# A nanobody against Streptococcus PduH

A tyrosine on one strand of PduH, the Streptococcus protein targeted here, sat in the middle of the binding site, flanked by loops and the end of a helix. The starting design, a 114-residue nanobody, met it with side chains from CDR2 and CDR3.

Target sequence: MTIQLSNKPKIIFYIPKDSETTVFDQVGFGIEEEGIPFEYIQAESVEDVVLTAHRASHESSLLVGIAANKHDIVLHYRNLPKEKYVYRIKQYDGVGNRELRLLGTNAARLVKGVPFNTSSIFDVTF

Starting nanobody: QVQLQESGGGLVQAGGSLRLSCAASGSNLLNGNFGWYRQAPGKQREFVAISLLDHESYAGSVKGRFTISRDNAKNTVYLQMNSLEPEDTAVYYCNVNHGGQEYWGQGTQVTVSA

Predicted starting complex, target first:
Amino acid sequence: MTIQLSNKPKIIFYIPKDSETTVFDQVGFGIEEEGIPFEYIQAESVEDVVLTAHRASHESSLLVGIAANKHDIVLHYRNLPKEKYVYRIKQYDGVGNRELRLLGTNAARLVKGVPFNTSSIFDVTF
Amino acid sequence: QVQLQESGGGLVQAGGSLRLSCAASGSNLLNGNFGWYRQAPGKQREFVAISLLDHESYAGSVKGRFTISRDNAKNTVYLQMNSLEPEDTAVYYCNVNHGGQEYWGQGTQVTVSA
Repeated sequence: MTIQLSNKPKIIFYIPKDSETTVFDQVGFGIEEEGIPFEYIQAESVEDVVLTAHRASHESSLLVGIAANKHDIVLHYRNLPKEKYVYRIKQYDGVGNRELRLLGTNAARLVKGVPFNTSSIFDVTF
Repeated sequence: QVQLQESGGGLVQAGGSLRLSCAASGSNLLNGNFGWYRQAPGKQREFVAISLLDHESYAGSVKGRFTISRDNAKNTVYLQMNSLEPEDTAVYYCNVNHGGQEYWGQGTQVTVSA
């Protein structure tokens, strides 16, 4: 039997192939601490981080996608237009662990449909 | 099981107003993420407005004229449409997503005459 019947719901998180996943550990911890599974997908390049996050949200059965390039992390949602992301952290290498974890918390809260924990470092389009 | 029923469409003159309603039955999904979309004949369905509980976003063509809202007591979401233009003519659909489950209504026709 070769039919895959156990593809679990998860948030999809695109990262650059040459990035260490440990850079994103705090985001992952935030997601998992809210009880939502996620998966990294390493991509050859993440040229348009907003578009890549939106694509991730379409590939996620939980309708939530995250992408990072070398500078920024974007949280996106399937039912938004490509250009209208939920949150963006610009220059995440200068951002503390608390804020990185909070982005992950908010990705999971977006799945749950509950209020976000906001931060002044999150860039928005709304 | 969840069902969404839109209402409030109709014929209106340019410059007029309509309020669309989307009543949810089956379970309380208004804690979820919901939105309004529209489709004109021969065109692809397009985004109009979305509510992510704490955040609202609008298509550029409707921003400032349309307002999304909800009434939890009635398990209903609304789209208030002001300053209507003929280009707003379309079938309007509501959509809700809760925990990865997505639901669509059947749509309501809005026709804006010059």

Every structure and every gain, loss or neutral effect described here was computed, not measured. Residues are numbered sequentially along each chain, not by an antibody scheme. Each mutant carried one new mutation in the binder and was compared with the parent sequence, meaning the best design up to that point.

## The CDR2 flank and the CDR3 tip

The first mutation was p.Ser57Phe, in CDR2, where the serine only grazed the target's Lys84 and Phe126. The model suggested that it left affinity higher than before. The new ring packed against Leu80, Lys84 and Phe126 of PduH, probably covering a nonpolar patch that serine was too small to reach. The gain came despite the loss of backbone hydrogen bonds from binder Asp54 and Gly99, and Phe57 entered the parent sequence.

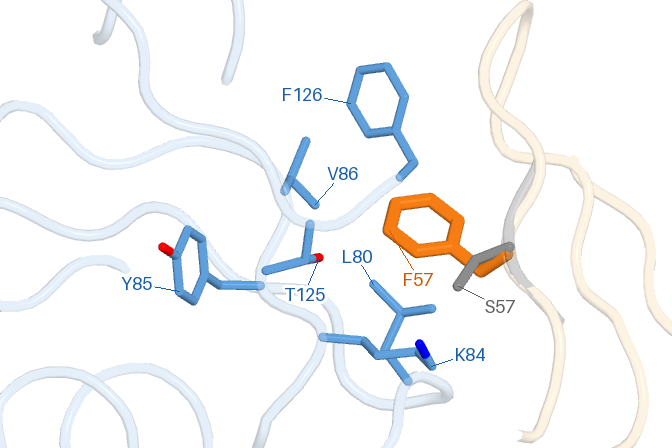
The p.Ser57Phe site with target Leu80, Lys84 and Phe126, showing the old side chain in gray, the new one in orange and target residues in blue. Each close-up shows one of several predicted models, with close polar atoms joined by dashes; the text goes by what most predictions agree on, which may be fewer bonds.

Nearby, p.Asp54Val replaced an aspartate that now just brushed the target's Phe116. Once it was introduced, the predicted interaction weakened. Valine found no lasting contact, and binder Tyr58 lost its backbone hydrogen bond to target Lys84, although Gly99 regained its own. A branched, nonpolar side chain may have been a poor fit for this loop position.

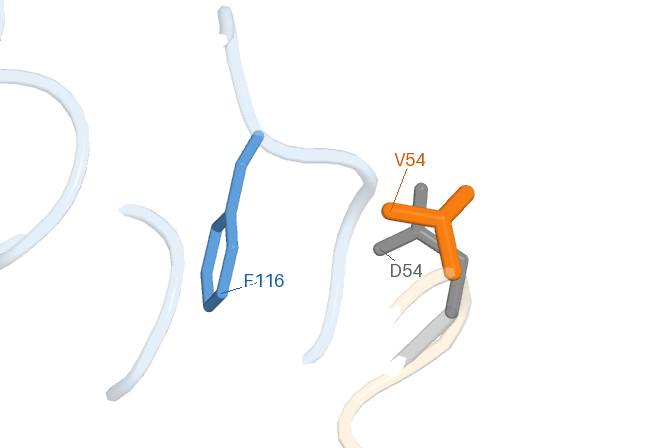
The p.Asp54Val site beside target Phe116.

In CDR3, p.Gly100Ala added a methyl group to a residue with no steady hold on PduH. As a result, predicted affinity was gained. Alanine lightly touched the target's Ser61 and Leu62, and a hydrogen bond to target Asn79 passed from binder Glu102 to Asn97. So little new contact suggested that alanine may instead have helped by restraining the loop. Ala100 was carried forward alongside Phe57.

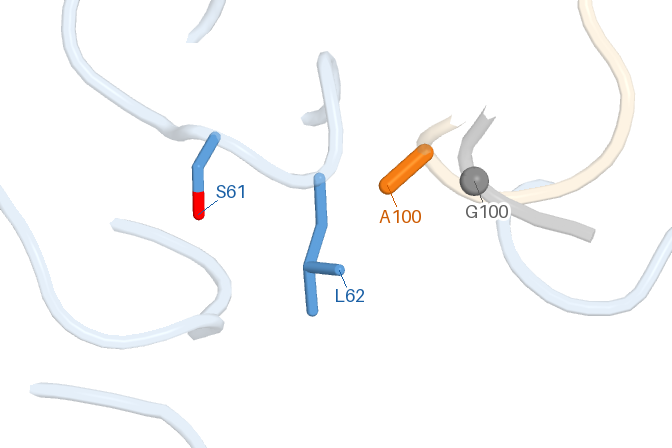
The p.Gly100Ala site with target Ser61 and Leu62.

The next mutant, p.Phe57Thr, exchanged the ring lying on target Leu80, Lys84 and Phe126 for a short hydroxyl-bearing side chain. Modelled affinity ended up far lower than before. Threonine only skimmed those three residues, much as serine had skimmed two of them, which pointed to lost packing as the cause.

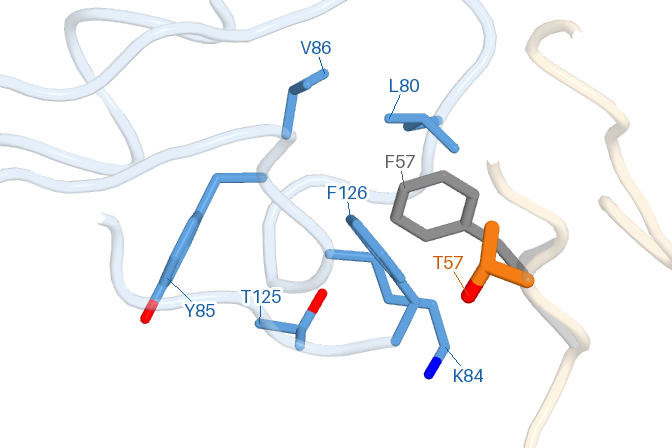
The p.Phe57Thr site with target Leu80, Lys84 and Phe126.

## Around target Leu110 and the following loop

CDR2's Leu53, which rested along the target loop from Gly113 to Phe116, was changed by p.Leu53Asn. With this mutation in place, the computed interaction persisted about unaltered. Asparagine kept the packing on Gly113, Val114 and Phe116 and formed hydrogen bonds to the backbone of target Arg109 and Val114. These bonds plausibly made up for the lost hydrophobic surface, and the parent sequence kept leucine.

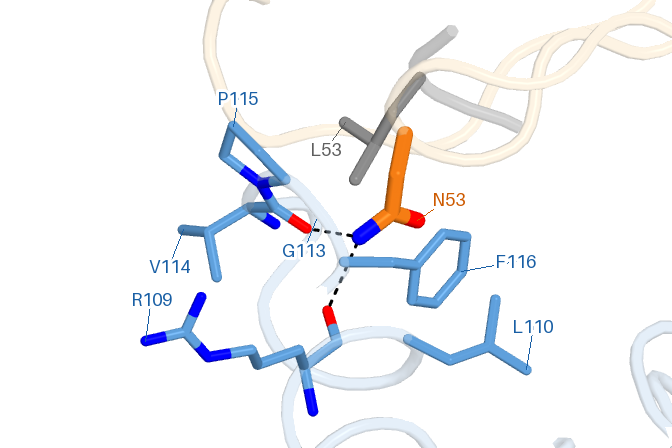
The p.Leu53Asn site with target Arg109 and the Gly113 to Phe116 loop.

In CDR1, p.Asn33Tyr enlarged a residue that in the parent sequence made only glancing contact with target Tyr77 and Leu110. Predicted affinity was lost as a result. The tyrosine packed on Tyr77, Leu110 and Gly113 and hydrogen-bonded to the Leu110 backbone. However, binder Leu52 came away from target Leu80 and Leu110, and Leu53 from Phe116, so the long ring may have crowded its neighbors.

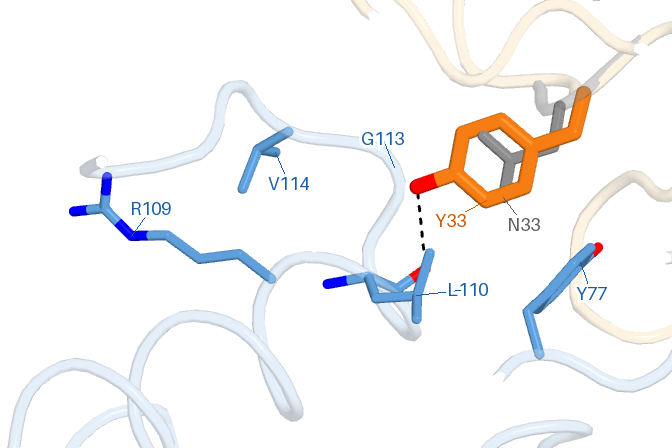
The p.Asn33Tyr site with target Tyr77, Leu110 and Gly113.

## Both sides of the Tyr77 strand

The mutation p.Glu102Asp shortened the CDR3 side chain that formed a salt bridge with target Arg78. The model put affinity lower than before. The bridge survived, but binder Phe47, Leu52 and Leu53 each lost a packing partner, while Leu53 picked up target Leu110. Reaching the arginine with one less methylene may have pulled the nanobody slightly out of position.

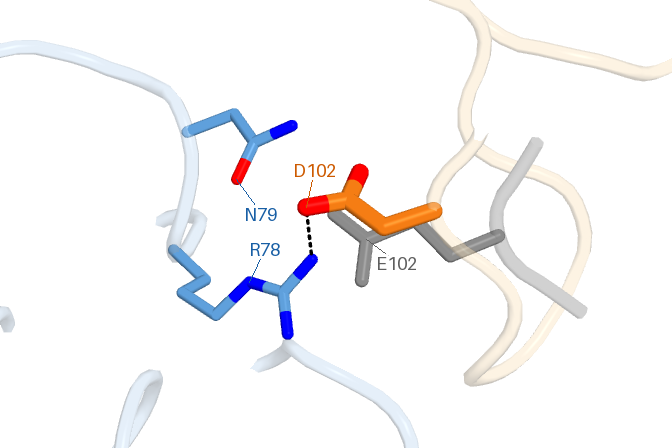
The p.Glu102Asp site with target Arg78 and Asn79.

With p.Ile50Val, one carbon was trimmed from a CDR2 residue lying against target Tyr77 and Leu80. The predicted interaction stayed about the same. Valine held Leu80 but no longer reached Tyr77, and the neighboring CDR2 residues both gained and lost contacts. The loop seemed able to absorb the small gap, and isoleucine was retained.

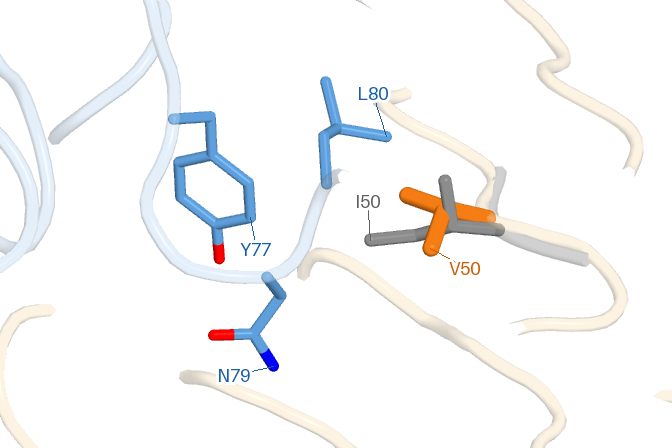
The p.Ile50Val site with target Tyr77, Asn79 and Leu80.

Another mutant, p.Asp54Glu, lengthened the aspartate at the fringe of target Phe116. Computed affinity was neither appreciably gained nor lost. Glutamate packed on Phe116 and hydrogen-bonded to its backbone, yet did not displace the parent sequence. Taken with the valine result, this suggested that keeping a polar, acidic residue here mattered more than adding contact.

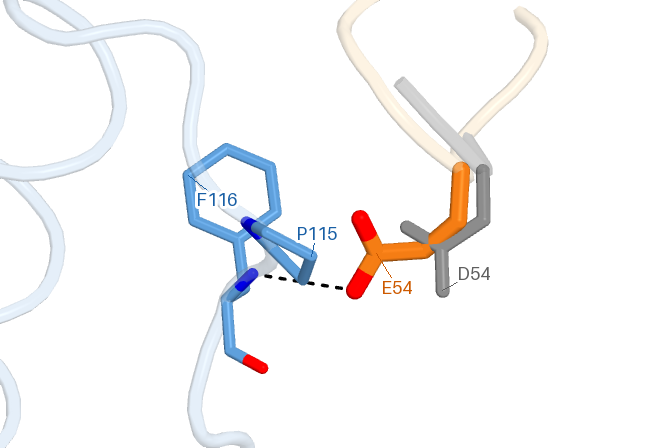
The p.Asp54Glu site with target Pro115 and Phe116.

The mutation p.Asn33Arg put a long, charged side chain where asparagine had brushed target Tyr77 and Leu110. The model suggested that it lowered affinity. Arginine packed on both residues and bonded to the Leu110 backbone, but binder Ile50 lost its contact with Tyr77. As with tyrosine, length was a likely problem, perhaps compounded by a charge in largely nonpolar surroundings.

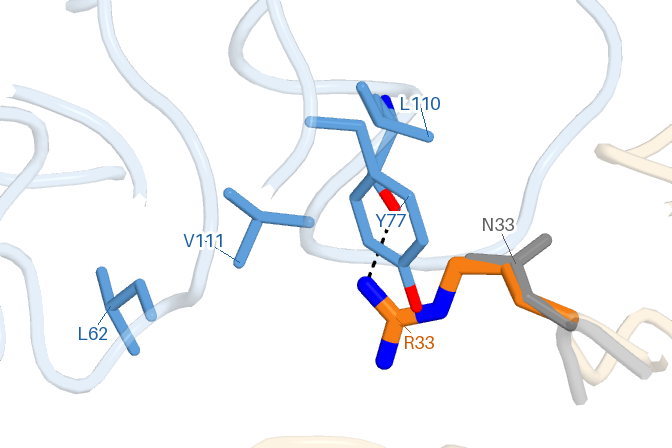
The p.Asn33Arg site with target Tyr77 and Leu110.

## The surface under CDR2

In p.Phe57Leu, an aliphatic side chain replaced the ring packed against target Leu80, Lys84 and Phe126. Once it was introduced, the predicted interaction weakened sharply. Leucine still met Leu80 and Phe126 but not Lys84, which binder Phe47 also released. Hydrophobicity alone appeared insufficient, since spanning this patch probably took a broad, flat ring.

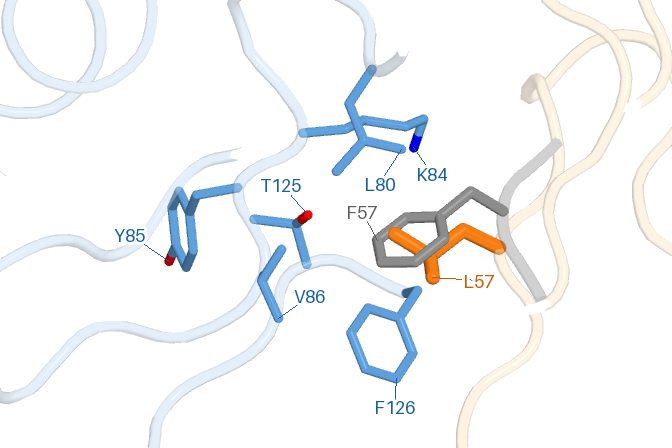
The p.Phe57Leu site with target Leu80, Lys84 and Phe126.

Next door, p.Tyr58Glu altered a residue that held target Lys84 through a backbone hydrogen bond. Modelled affinity fell as a result. That bond remained, and the only contact lost was between binder Ile50 and target Tyr77. The contacts offered no clear explanation, though the tyrosine may have supported the nanobody's own structure.

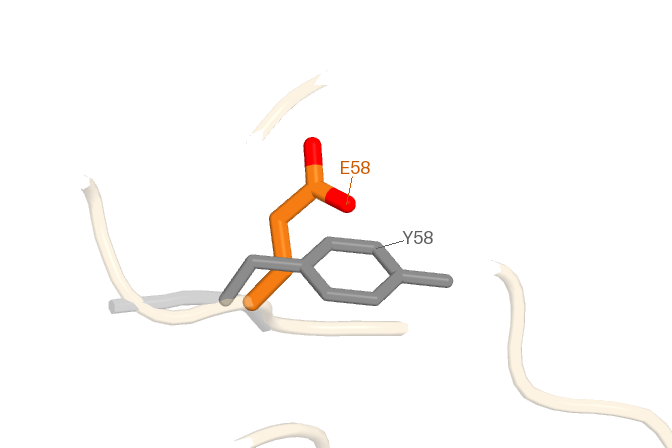
The p.Tyr58Glu site, with no target residue near enough to be drawn.

The mutation p.Leu52Arg replaced a leucine nestled among target Tyr77, Leu80 and Leu110. It left predicted affinity far lower than before. The mutant could not be placed reliably on PduH, so its contacts were unknown. Forcing a long, charged group into this hydrophobic cluster was the likely cause.

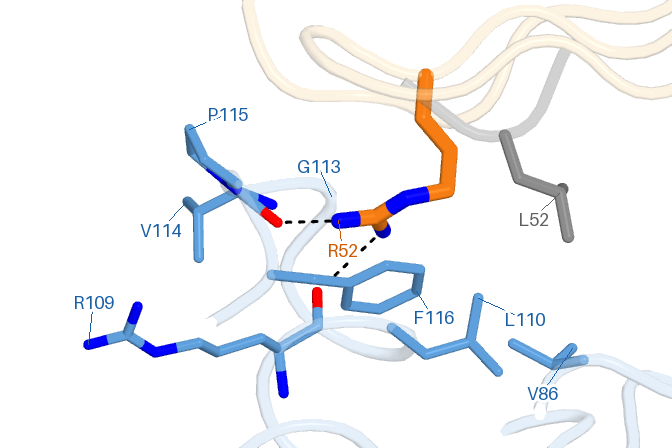
The p.Leu52Arg site with target residues including Val86, Leu110 and Phe116.

## CDR3 against Arg78 and Asn79

With p.Glu102Gln, the binder's salt-bridge partner for target Arg78 kept its length but gave up its charge. The computed interaction weakened. The bridge disappeared, and glutamine lay against target Leu63 instead. Together with the aspartate mutant, this implied that the position needed both negative charge and reach.

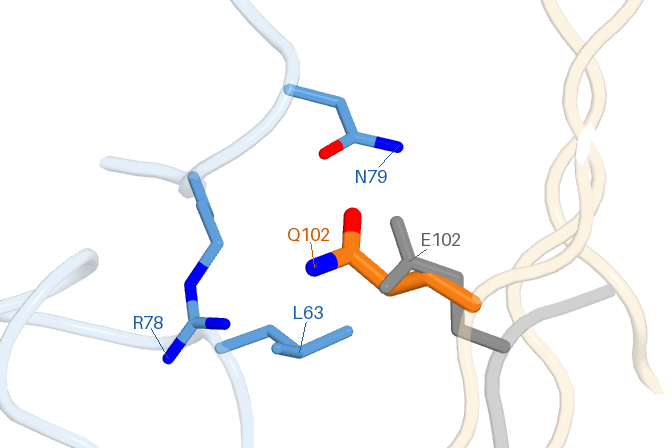
The p.Glu102Gln site with target Leu63, Arg78 and Asn79.

The mutation p.Asn97Gly removed a CDR3 side chain that packed on target Leu63 and hydrogen-bonded to Tyr77 and Asn79. Predicted affinity showed no real gain or loss. Glycine made only faint contact, but binder His98 and Gly99 formed hydrogen bonds to the backbone of target Lys112 and Val111, respectively, and Glu102 bonded to Asn79 again. The loop apparently compensated by resettling, and Asn97 stayed in the parent sequence.

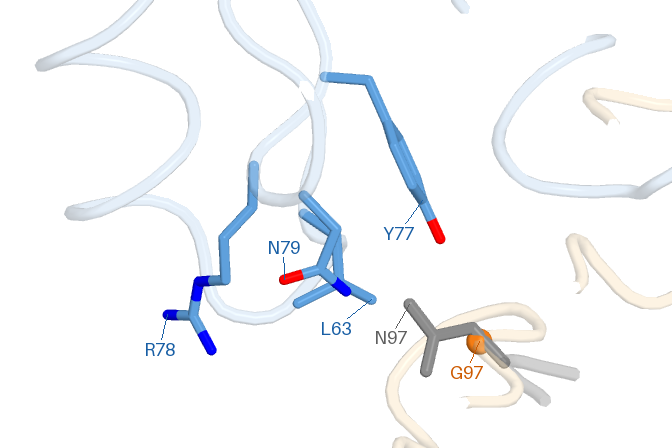
The p.Asn97Gly site with target Leu63, Tyr77 and Asn79.

## The patches at Phe126 and Tyr77

In p.Phe57Asn, a small amide took the place of the ring covering target Leu80, Lys84 and Phe126. The model suggested much lower affinity. Asparagine hydrogen-bonded to target Lys84 and Thr125 and still packed on Lys84 and Phe126, but it lost Leu80, and binder Leu52, Leu53 and His55 each shed a packing contact. Polar bonds seemed a poor substitute for the aromatic surface.

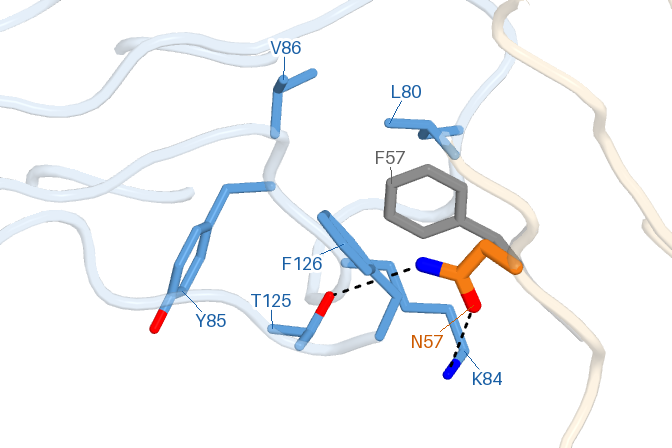
The p.Phe57Asn site with target Leu80, Lys84, Thr125 and Phe126.

The mutant p.Asn33Trp carried an indole in place of the asparagine grazing target Tyr77 and Leu110. With it, the predicted interaction weakened greatly. Tryptophan packed on Tyr77 and Asn79 but made no bond to Leu110, while binder Phe47, Ile50 and Asn97 each lost packing. The double ring was probably too bulky for the space.

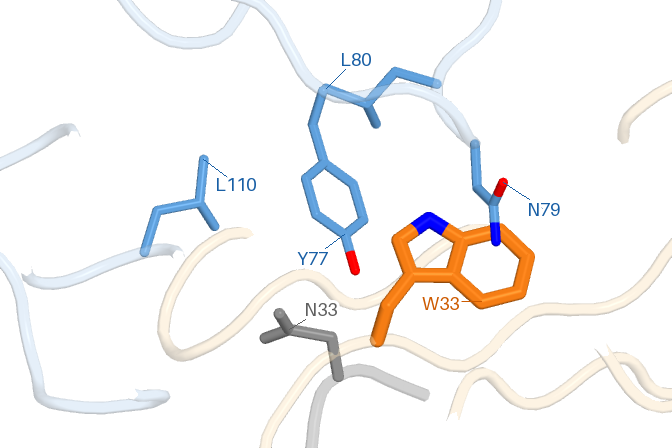
The p.Asn33Trp site with target Tyr77, Asn79 and Leu110.

The mutation p.Asn33His placed an imidazole at the same lightly held spot by target Tyr77 and Leu110. As a result, predicted affinity was gained. Histidine packed on both and hydrogen-bonded to the Leu110 backbone. Tyrosine and arginine had done so too, but with histidine the binder's Ile50 and Leu52 both kept their contacts, although Phe47 and Leu53 each lost one. Its compact ring probably filled the space without crowding it, and His33 was kept.

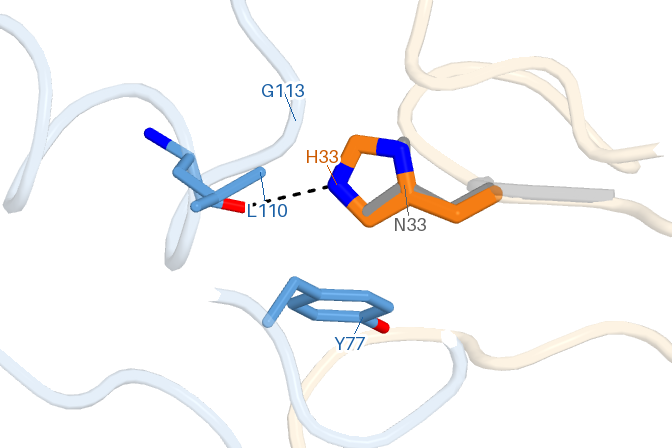
The p.Asn33His site with target Tyr77, Leu110 and Gly113.

## What PduH asked of a binder

The best design combined p.Ser57Phe, p.Gly100Ala and p.Asn33His. It was predicted to bind far better than the starting nanobody, with a confidently modelled interface.

Final nanobody: QVQLQESGGGLVQAGGSLRLSCAASGSNLLNGHFGWYRQAPGKQREFVAISLLDHEFYAGSVKGRFTISRDNAKNTVYLQMNSLEPEDTAVYYCNVNHGAQEYWGQGTQVTVSA

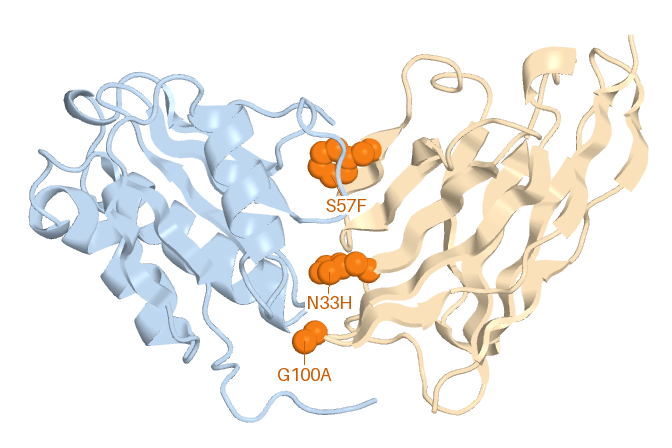
The whole final complex, with PduH in pale blue, the nanobody in pale orange and the side chains that differ from the start as orange spheres.

The predictions favored a hydrophobic center, with binder Leu52 among target Tyr77, Leu80 and Leu110, flanked by two rings. One was phenylalanine at 57, spanning target Leu80, Lys84, Thr125 and Phe126. The other was the compact, polar histidine at 33, against Tyr77 and the Leu110 backbone. In CDR3 they favored glutamate at 102 to reach target Arg78, and alanine over glycine at 100. Binder Tyr37 and Asn95 bonded to target Asn79, and His55 to Tyr87, but these positions were never varied.

Valine at 50, asparagine at 53, glutamate at 54 and glycine at 97 were each tolerated without benefit. The predictions argued against smaller, non-aromatic residues at 57, long or bulky ones at 33, arginine at 52, valine at 54, glutamate at 58, and a shorter or neutral side chain at 102. Extra hydrogen bonds alone were a poor guide, and new contacts appeared most useful when the central packing survived.